# Shaping a helical minibinder against ribonuclease VapC22

How do you cover a greasy patch of protein without stranding the polar groups that run through it? That is the problem at this site on ribonuclease VapC22 from Mycobacterium tuberculosis. Tryptophans, prolines and aliphatic side chains lie among glutamates, glutamines and exposed backbone, and any polar group that gives up its water needs a new partner.

Here is the target sequence: MTTVLLDSHVAYWWSAEPQRLSMAASQAIEHADELAVAAISWFELAWLAEQERIQLAIPVLSWLQQLAEHVRTVGITPSVAATAVALPSSFPGDPADRLIYATAIEHGWRLVTKDRRLRSHRHPRPVTVW

And here is our starting binder, 77 residues long: SAEEELRADLALARALARHLRRLKRMAREARRRGGEDGELRERYLRHAVRLSAKMMEQYLYRKYGSRELIEAFRAQV

In silico complex, binder last:
């Protein structure tokens, strides 16, 4: 059983604008048995909608609730939190980015993300896909 | 007012239907081009149409309880 983790923008694109997914991102999602979203991404999506950085066809709460029915929400464990803090200072300082990346590390999952800062971070095994 | 809110929701539904029709056109183009990439792209575009339409239909039903509004939306997609 394979699970892939979607970052916040990818969860939005997958549900509403899949033409914005790269072919590699699309293939990673297609081959996965399960799609997961870090719990912090619900906050990020609500924030992006509030700042009009994504356009929703229905009110934010309704959209978040319905999207959550199609993915696994993954919480913050003590090990995820420790890993997020331990990421080097060269990694983006944003807590959401650190928690999402650490979630992928701790579960051994690939993280589907377009974010160049996350994609350029060196890790012993491949983490991101785009 | 309730009337203003309904009008706004119907405007959202119309905008979504236009977007979904664009996705359907893109899905047909992906199918026409073919190959493994075209087939995959078509599946994802059609999935997004179904998911987004379901979200709007559920929203209209939960808020208004009206099958007529759902059918009117479906007719636009």
């Amino acid at each position: 059983m394979t699970t892939v983790l979607l970052d916040s923008h990818v969860a939005y694109w997958w549900s509403a604008e899949p033409q914005r997914l790269s072919m590699a991102a699309s293939q990673a999602i297609e081959h996965a048995d399960e799609l997961a979203v870090a719990a912090i991404s619900w906050f990020e999506l609500a924030w992006l909608a509030e700042q009009e950085r994504i356009q929703l066809a229905i009110p934010v709460l309704s959209w978040l609730q319905q999207l959550a029915e199609h993915v696994r929400t993954v919480g913050i464990t003590p090990s995820v939190a420790a890993t997020a803090v331990a990421l080097p200072s060269s990694f983006p300082g944003d807590p959401a980015d650190r928690l999402i990346y650490a979630t992928a590390i701790e579960h051994g999952w690939r993280l589907v993300t377009k974010d160049r800062r996350l994609r350029s971070h060196r890790h012993p095994r491949p983490v991101t896909v785009w | 007012s309730a009337e203003e809110e309904l009008r706004a929701d119907l405007a959202l539904a119309r905008a979504l239907a236009r977007h979904l029709r664009r996705l359907k056109r893109m899905a047909r183009e992906a199918r026409r081009r073919g190959g493994e990439d075209g087939e995959l792209r078509e599946r994802y575009l059609r999935h997004a149409v179904r998911l987004s339409a379901k979200m709007m239909e559920q929203y209209l039903y939960r808020k208004y309880g009206s099958r007529e509004l759902i059918e009117a939306f479906r007719a636009q997609v």

Every structure and every effect on binding here is a computational prediction rather than a measurement.

The binder lays its second helix across the site, with its first helix alongside. Each trial alters the best design so far, which we'll call the current lead, and is compared with it.

## 1. Y44M

For Y44M, the computed result is much tighter binding to the target. The original tyrosine, on helix 2, touches target W14, L21, S26, I29 and E30, and hydrogen bonds to the backbone of S26 and E30. Methionine keeps only S26 and I29.

But look elsewhere: binder L12 now reaches target A57, binder L40 reaches target M23, and binder L51 reaches target W14. A slimmer, flexible side chain may let the whole binder settle in a way the bulky ring prevents. This variant becomes the current lead.

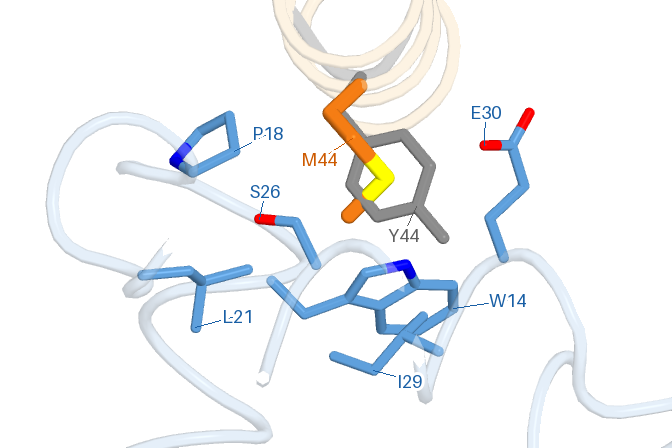
Y44M, with the old side chain in gray, the new one in orange, and target W14, P18, L21, S26, I29 and E30 in blue. Only one of the repeated predictions is pictured each time, with dashes for its possible hydrogen bonds; the description keeps to bonds found in a majority of the models.

## 2. I70V

In the I70V variant, predicted recognition of the target is intact. This position is on helix 3, where neither side chain makes lasting contact with the target, so trimming one carbon presumably matters little. The current lead keeps its isoleucine.

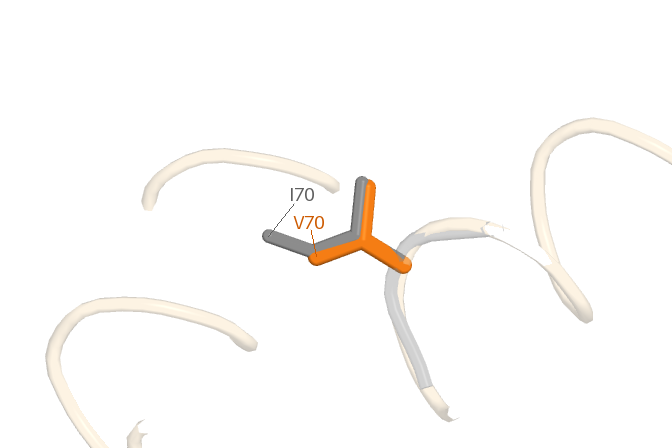
I70V, with no target residue near enough to be drawn.

## 3. L12F

The predicted verdict on L12F is sharply reduced binding. Leucine, on helix 1, rests against A57 in a target loop, while phenylalanine meets P59 instead. Binder Y59 picks up target S62, but binder L16, M56 and Q58 lose target A57, I58 and Q66, respectively. The ring seems too large to fit beside this loop without displacing its neighbors, and we leave it behind.

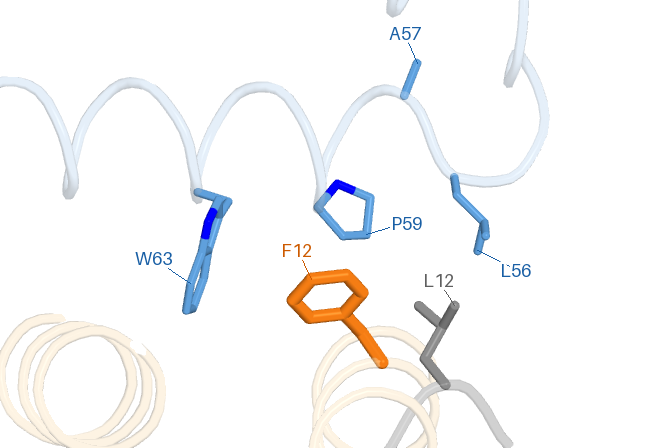
L12F beside target L56, A57, P59 and W63.

## 4. M44R

Computationally, the binder carrying M44R binds far less favorably than the current lead. Methionine nestles against target S26 and I29, whereas arginine finds no stable partner, even though target E30 borders the site. A likely reason is that a long, charged side chain is costly to bury against isoleucine. Methionine stays.

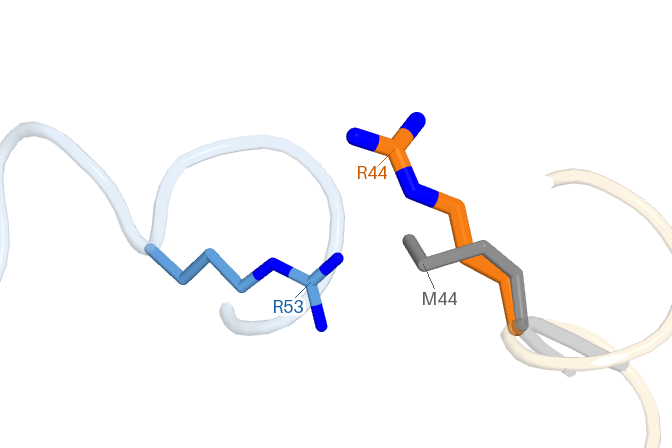
M44R, with the old binder laid onto the new pose and target R53 drawn.

## 5. L12S, E39A and Q58R

Here's the takeaway for L12S, E39A and Q58R: predicted binding improves. On helix 2, arginine 58 keeps glutamine's contact with target Q66 and adds a salt bridge to target E69. Serine 12 still touches target A57, and position 39 has no steady contact before or after.

The new charge pair is a tempting explanation, but the changes arrive together, so we cannot credit any one. All three go forward in the current lead.

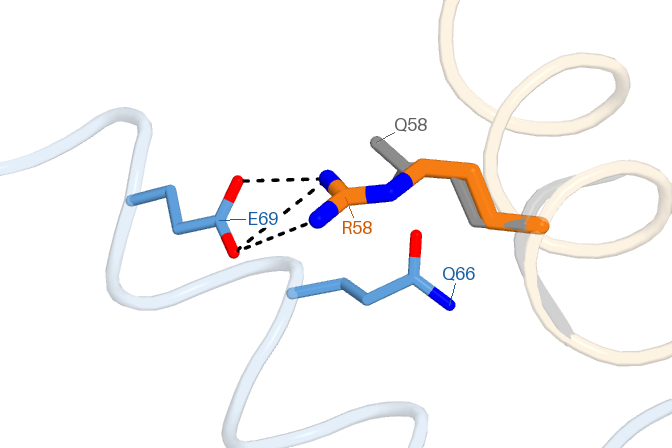
Q58R with target Q66 and E69.

## 6. D37F

Now take D37F, for which modelled binding worsens greatly. Aspartate, early in helix 2, lies against target M23. You might expect phenylalanine to suit a methionine neighbor, yet this variant cannot be placed reliably on the target, so we have no new contacts to explain the loss. We keep the aspartate.

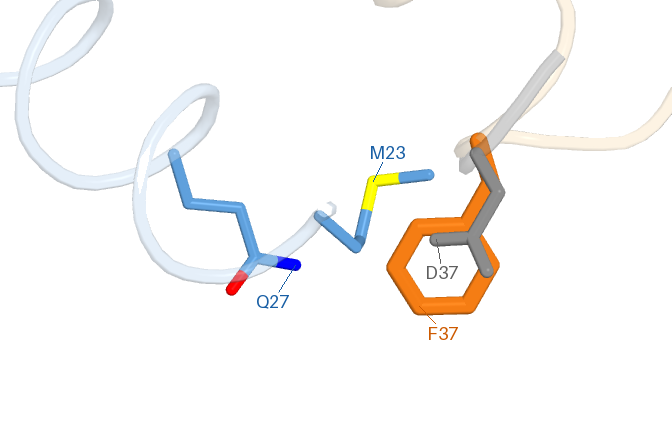
The D37F variant laid onto the earlier design's pose, beside target M23 and Q27.

## 7. M26T, M44H and K54S

For M26T, M44H and K54S, computed binding to the target is essentially unaltered. Histidine 44 preserves the contacts with target S26 and I29 and adds a hydrogen bond to E30. Meanwhile, threonine 26 on helix 1 only grazes target Q19, which methionine rests against, and binder L40 loses target M23. Position 54 remains marginal.

Gains and losses may cancel. Histidine is tolerated at 44 in this company, but the current lead stands.

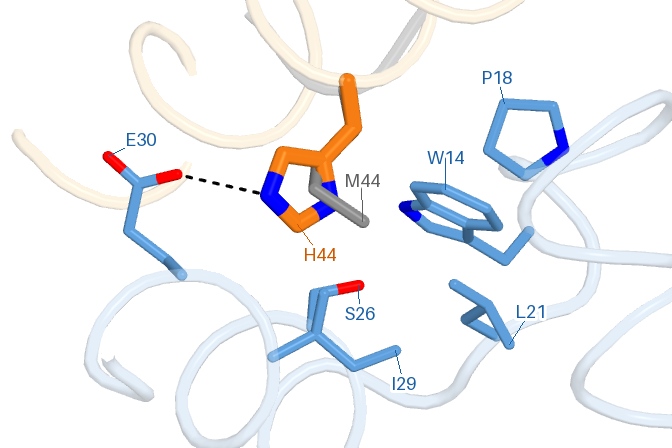
M44H among target W14, P18, L21, S26, I29 and E30.

## 8. L45I, M55L and Y59F

In the variant with L45I, M55L and Y59F, predicted recognition is much poorer. All three sit on helix 2. Position 45 still meets target P18. Leucine 55 keeps target W63 and Q66 but trades L67 for I58 and S62, while phenylalanine 59 holds target P59 and loses I58.

These look like conservative changes. Perhaps branched leucine cannot follow methionine's path toward target L67, though this trial does not isolate that effect. None is kept.

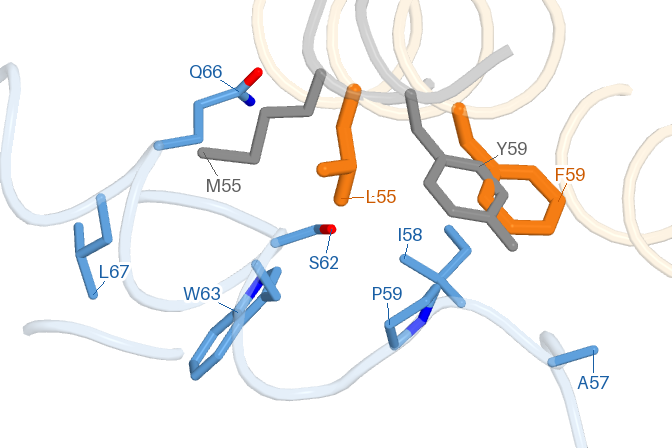
M55L and Y59F with target A57, I58, P59, S62, W63, Q66 and L67.

## 9. L16K, H47W and Y59F

The computed verdict on L16K, H47W and Y59F is greatly reduced binding. In the current lead, binder L16 touches target A57, binder H47 touches target W14, and binder Y59 covers target I58 and P59. The variant has no trustworthy bound arrangement. Charge at a nonpolar contact and crowding between tryptophans are both possible causes, but remain guesses. The changes are dropped.

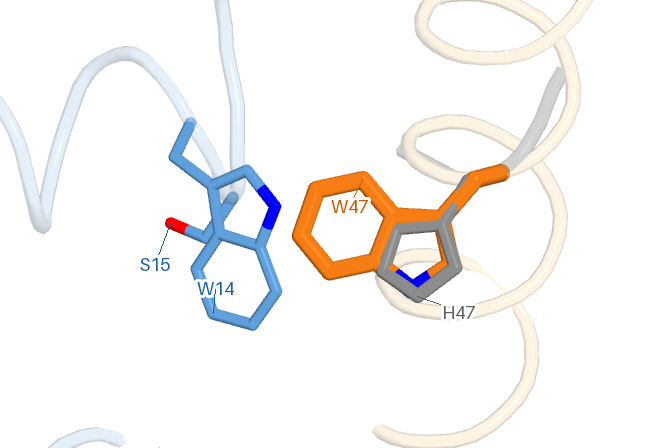
H47W near target W14 and S15, with the variant laid onto the earlier design's pose.

## 10. A48R, L51F and M55L

Computationally, the binder carrying A48R, L51F and M55L compares very unfavorably with the current lead. In the middle of helix 2, arginine 48 adds target W14 to its P18 contact, and phenylalanine 51 adds target L67. However, leucine 55 retains only target Q66, binder M44 loses target I29, and binder H47 loses target W14. The larger side chains may be gaining contacts at their neighbors' expense. Nothing carries forward.

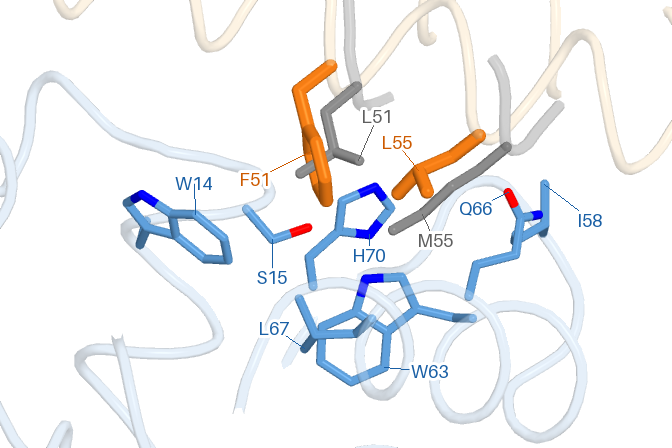
M55L and L51F with target W14, S15, I58, W63, Q66, L67 and H70.

## 11. H47P, S52N and A72G

The takeaway for H47P, S52N and A72G is that predicted binding deteriorates severely. Proline 47 nearly loses histidine's contact with target W14. Asparagine 52 preserves serine's hydrogen bond to the target S15 backbone, and position 72, on helix 3, stays out of the interface.

Remember that proline lacks the amide hydrogen a helix needs, and glycine loosens helices too. The damage may therefore lie in the binder's own structure. The current lead remains.

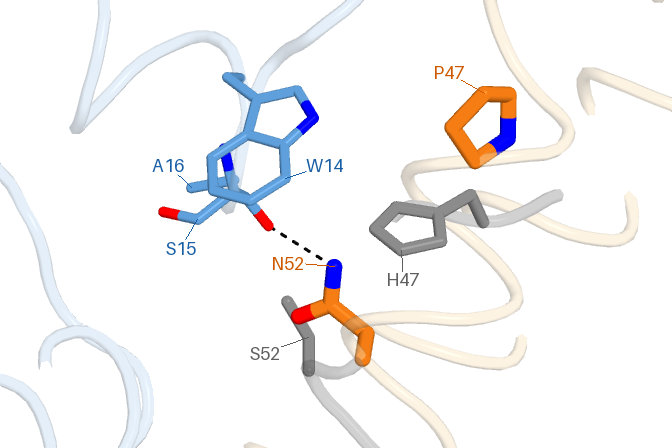
S52N and H47P beside target W14, S15 and A16.

## 12. L45V

Turning to L45V, modelled binding holds. Valine touches target P18 just as leucine does. Nearby, binder L23 also closes on that proline, and binder R41 exchanges target M23 and S26 for a hydrogen bond to the P18 backbone. A smaller nonpolar side chain apparently suffices, but with no clear gain, leucine stays.

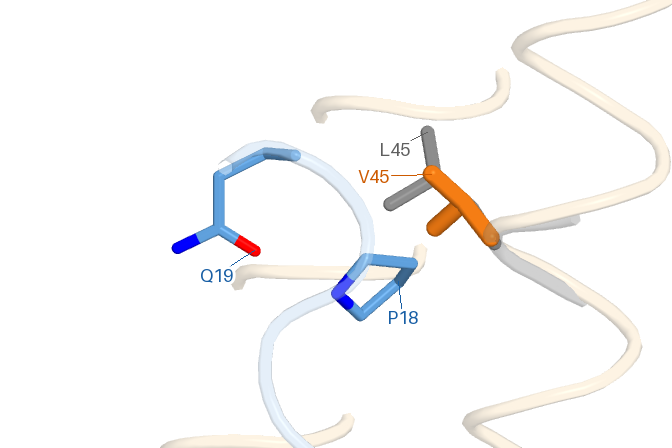
L45V with target P18 and Q19.

## 13. R43Y

For R43Y, the computed result is roughly unaltered binding. Arginine, on helix 2, forms a salt bridge with target E30, while tyrosine simply leans against that glutamate. This charge pair seems dispensable, perhaps because water competes for it or the ring's contact compensates. The current lead retains arginine.

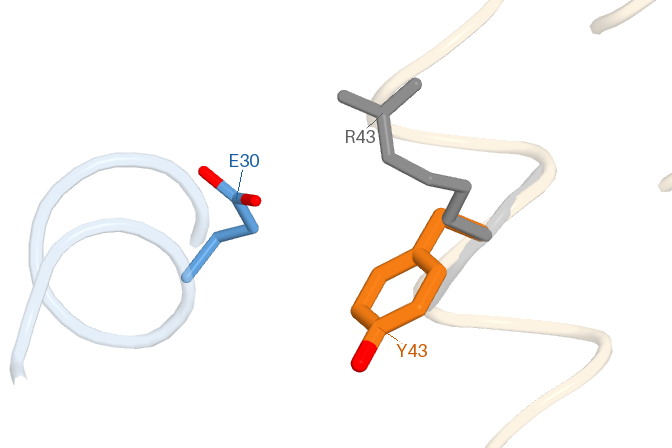
R43Y beside target E30.

## 14. H47V, M55N and R58T

In the variant with H47V, M55N and R58T, predicted recognition is far poorer. None of the new side chains holds a steady contact. Position 47 gives up target W14, position 55 gives up target W63, Q66 and L67, and position 58 loses target Q66 and the E69 salt bridge. A short, polar asparagine plausibly suits methionine's greasy niche badly, but any of these changes could contribute. We keep none.

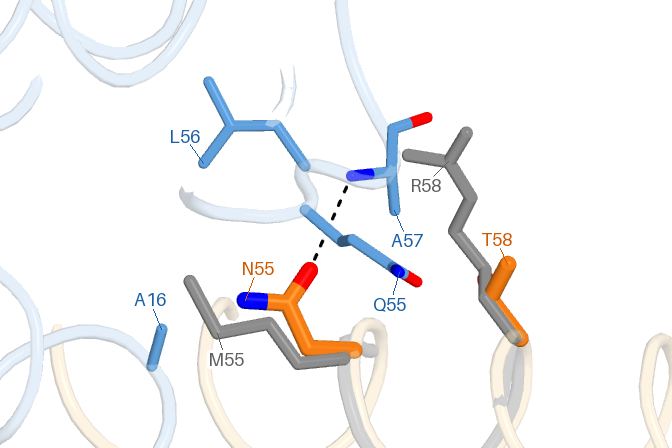
M55N and R58T, with the old binder laid onto the new pose and target A16, Q55, L56 and A57 drawn.

## 15. R41L, S52A and R58S

The predicted verdict on R41L, S52A and R58S is reduced binding. Arginine 41, on helix 2, touches target M23 and hydrogen bonds to S26 and the L21 backbone, whereas leucine only meets target Q19. Alanine 52 lacks the hydroxyl that bonds to target S15, and serine 58 falls short of target E69. Each change removes a polar link, so the cost may be shared. The current lead is unchanged.

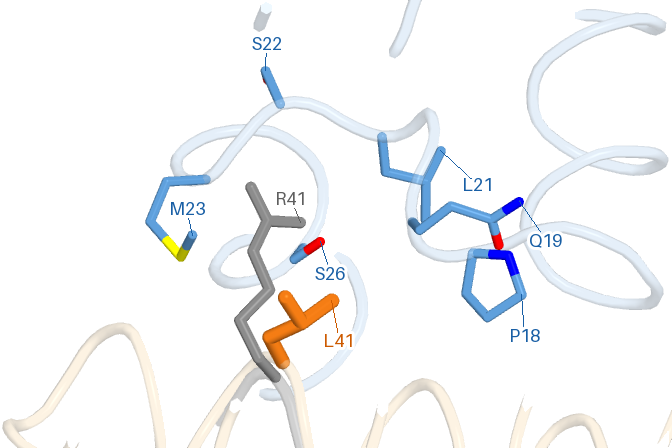
R41L with target P18, Q19, L21, S22, M23 and S26.

## 16. D37W, S52L and M55T

Computationally, the binder carrying D37W, S52L and M55T binds much less favorably than the current lead. Its placement is too uncertain to read contacts from, so we can only reason from chemistry. Tryptophan again puts a ring beside target M23, leucine cannot replace serine's hydrogen bond to target S15, and threonine is probably too short to span target W63 and L67. This variant is set aside.

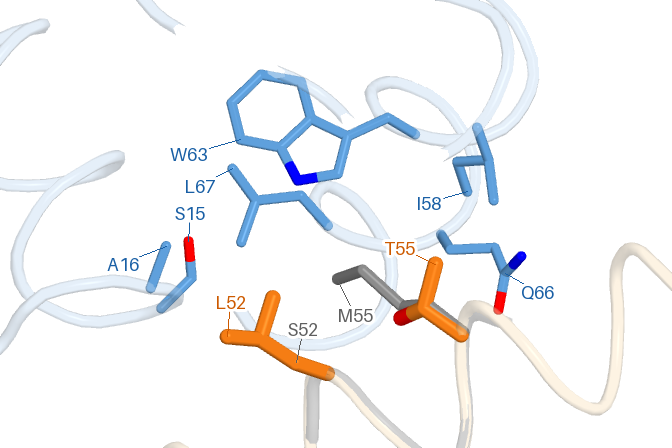
M55T and S52L laid onto the earlier design's pose, with target S15, A16, I58, W63, Q66 and L67.

## 17. L23H, R41M and H47V

Here's the takeaway for L23H, R41M and H47V: expected binding deteriorates. On helix 1, histidine 23 turns leucine's glancing contacts into hydrogen bonds with target E17 and Q19. But methionine 41 exchanges arginine's network for a contact with target Q19, and valine 47 loses target W14. Binder H19 and S52 also release the target backbone, with H19 turning to target E17. The new hydrogen bonds apparently fail to repay these losses, and the current lead stays.

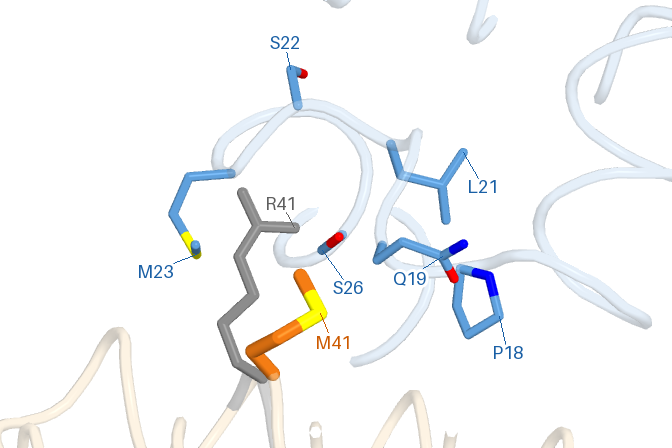
R41M with target P18, Q19, L21, S22, M23 and S26.

## 18. D37Y, L51D and R58D

Consider D37Y, L51D and R58D: modelled binding worsens dramatically. Tyrosine 37 still touches target M23. Aspartate 51 abandons leucine's contacts with target W14 and S15 and only brushes H70, while aspartate 58 loses the salt bridge to target E69. One carboxylate now faces an aromatic surface and another a like charge, both plausible penalties, and the ring at 37 may add to them. These changes are not kept.

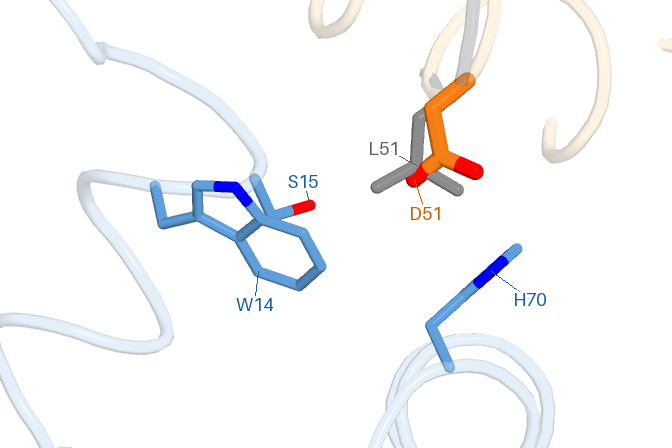
L51D with target W14, S15 and H70.

## What this target wants

The best design overall comes from trial 5 and carries L12S, E39A, Y44M and Q58R. It is predicted to bind far better than the start, with a confidently modelled interface.

Here is its sequence: SAEEELRADLASARALARHLRRLKRMAREARRRGGEDGALRERMLRHAVRLSAKMMERYLYRKYGSRELIEAFRAQV

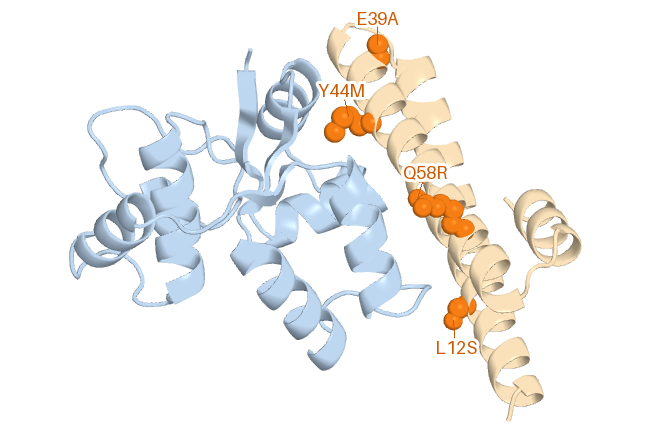
The whole final complex, with the target in pale blue, the binder in pale orange, and side chains that differ from the start as orange spheres.

The predictions favor an interface carried by helix 2, with nonpolar side chains of moderate size. The clearest case is binder position 44, against target S26 and I29, where methionine far outperforms tyrosine and arginine, and histidine appears tolerable. At binder position 45, either leucine or valine serves against target P18. Combined changes suggest, less directly, keeping binder H47 and L51 against target W14, and binder M55 against target W63, Q66 and L67.

Around that core, the favored design has polar groups with specific partners: binder R41 bonds to target L21 and S26, binder S52 to the target S15 backbone, and binder R58 to target E69. That evidence also comes from grouped changes. The salt bridge from binder R43, tested alone, appears replaceable.

As for what to avoid on the binder, the predictions disfavor phenylalanine at 12 or 37 and arginine at 44. They also disfavor combinations that put proline in helix 2, place aspartate at 51 and 58, or replace M55. On this surface, how a side chain lets its neighbors sit seems to matter more than how much of the target it touches itself.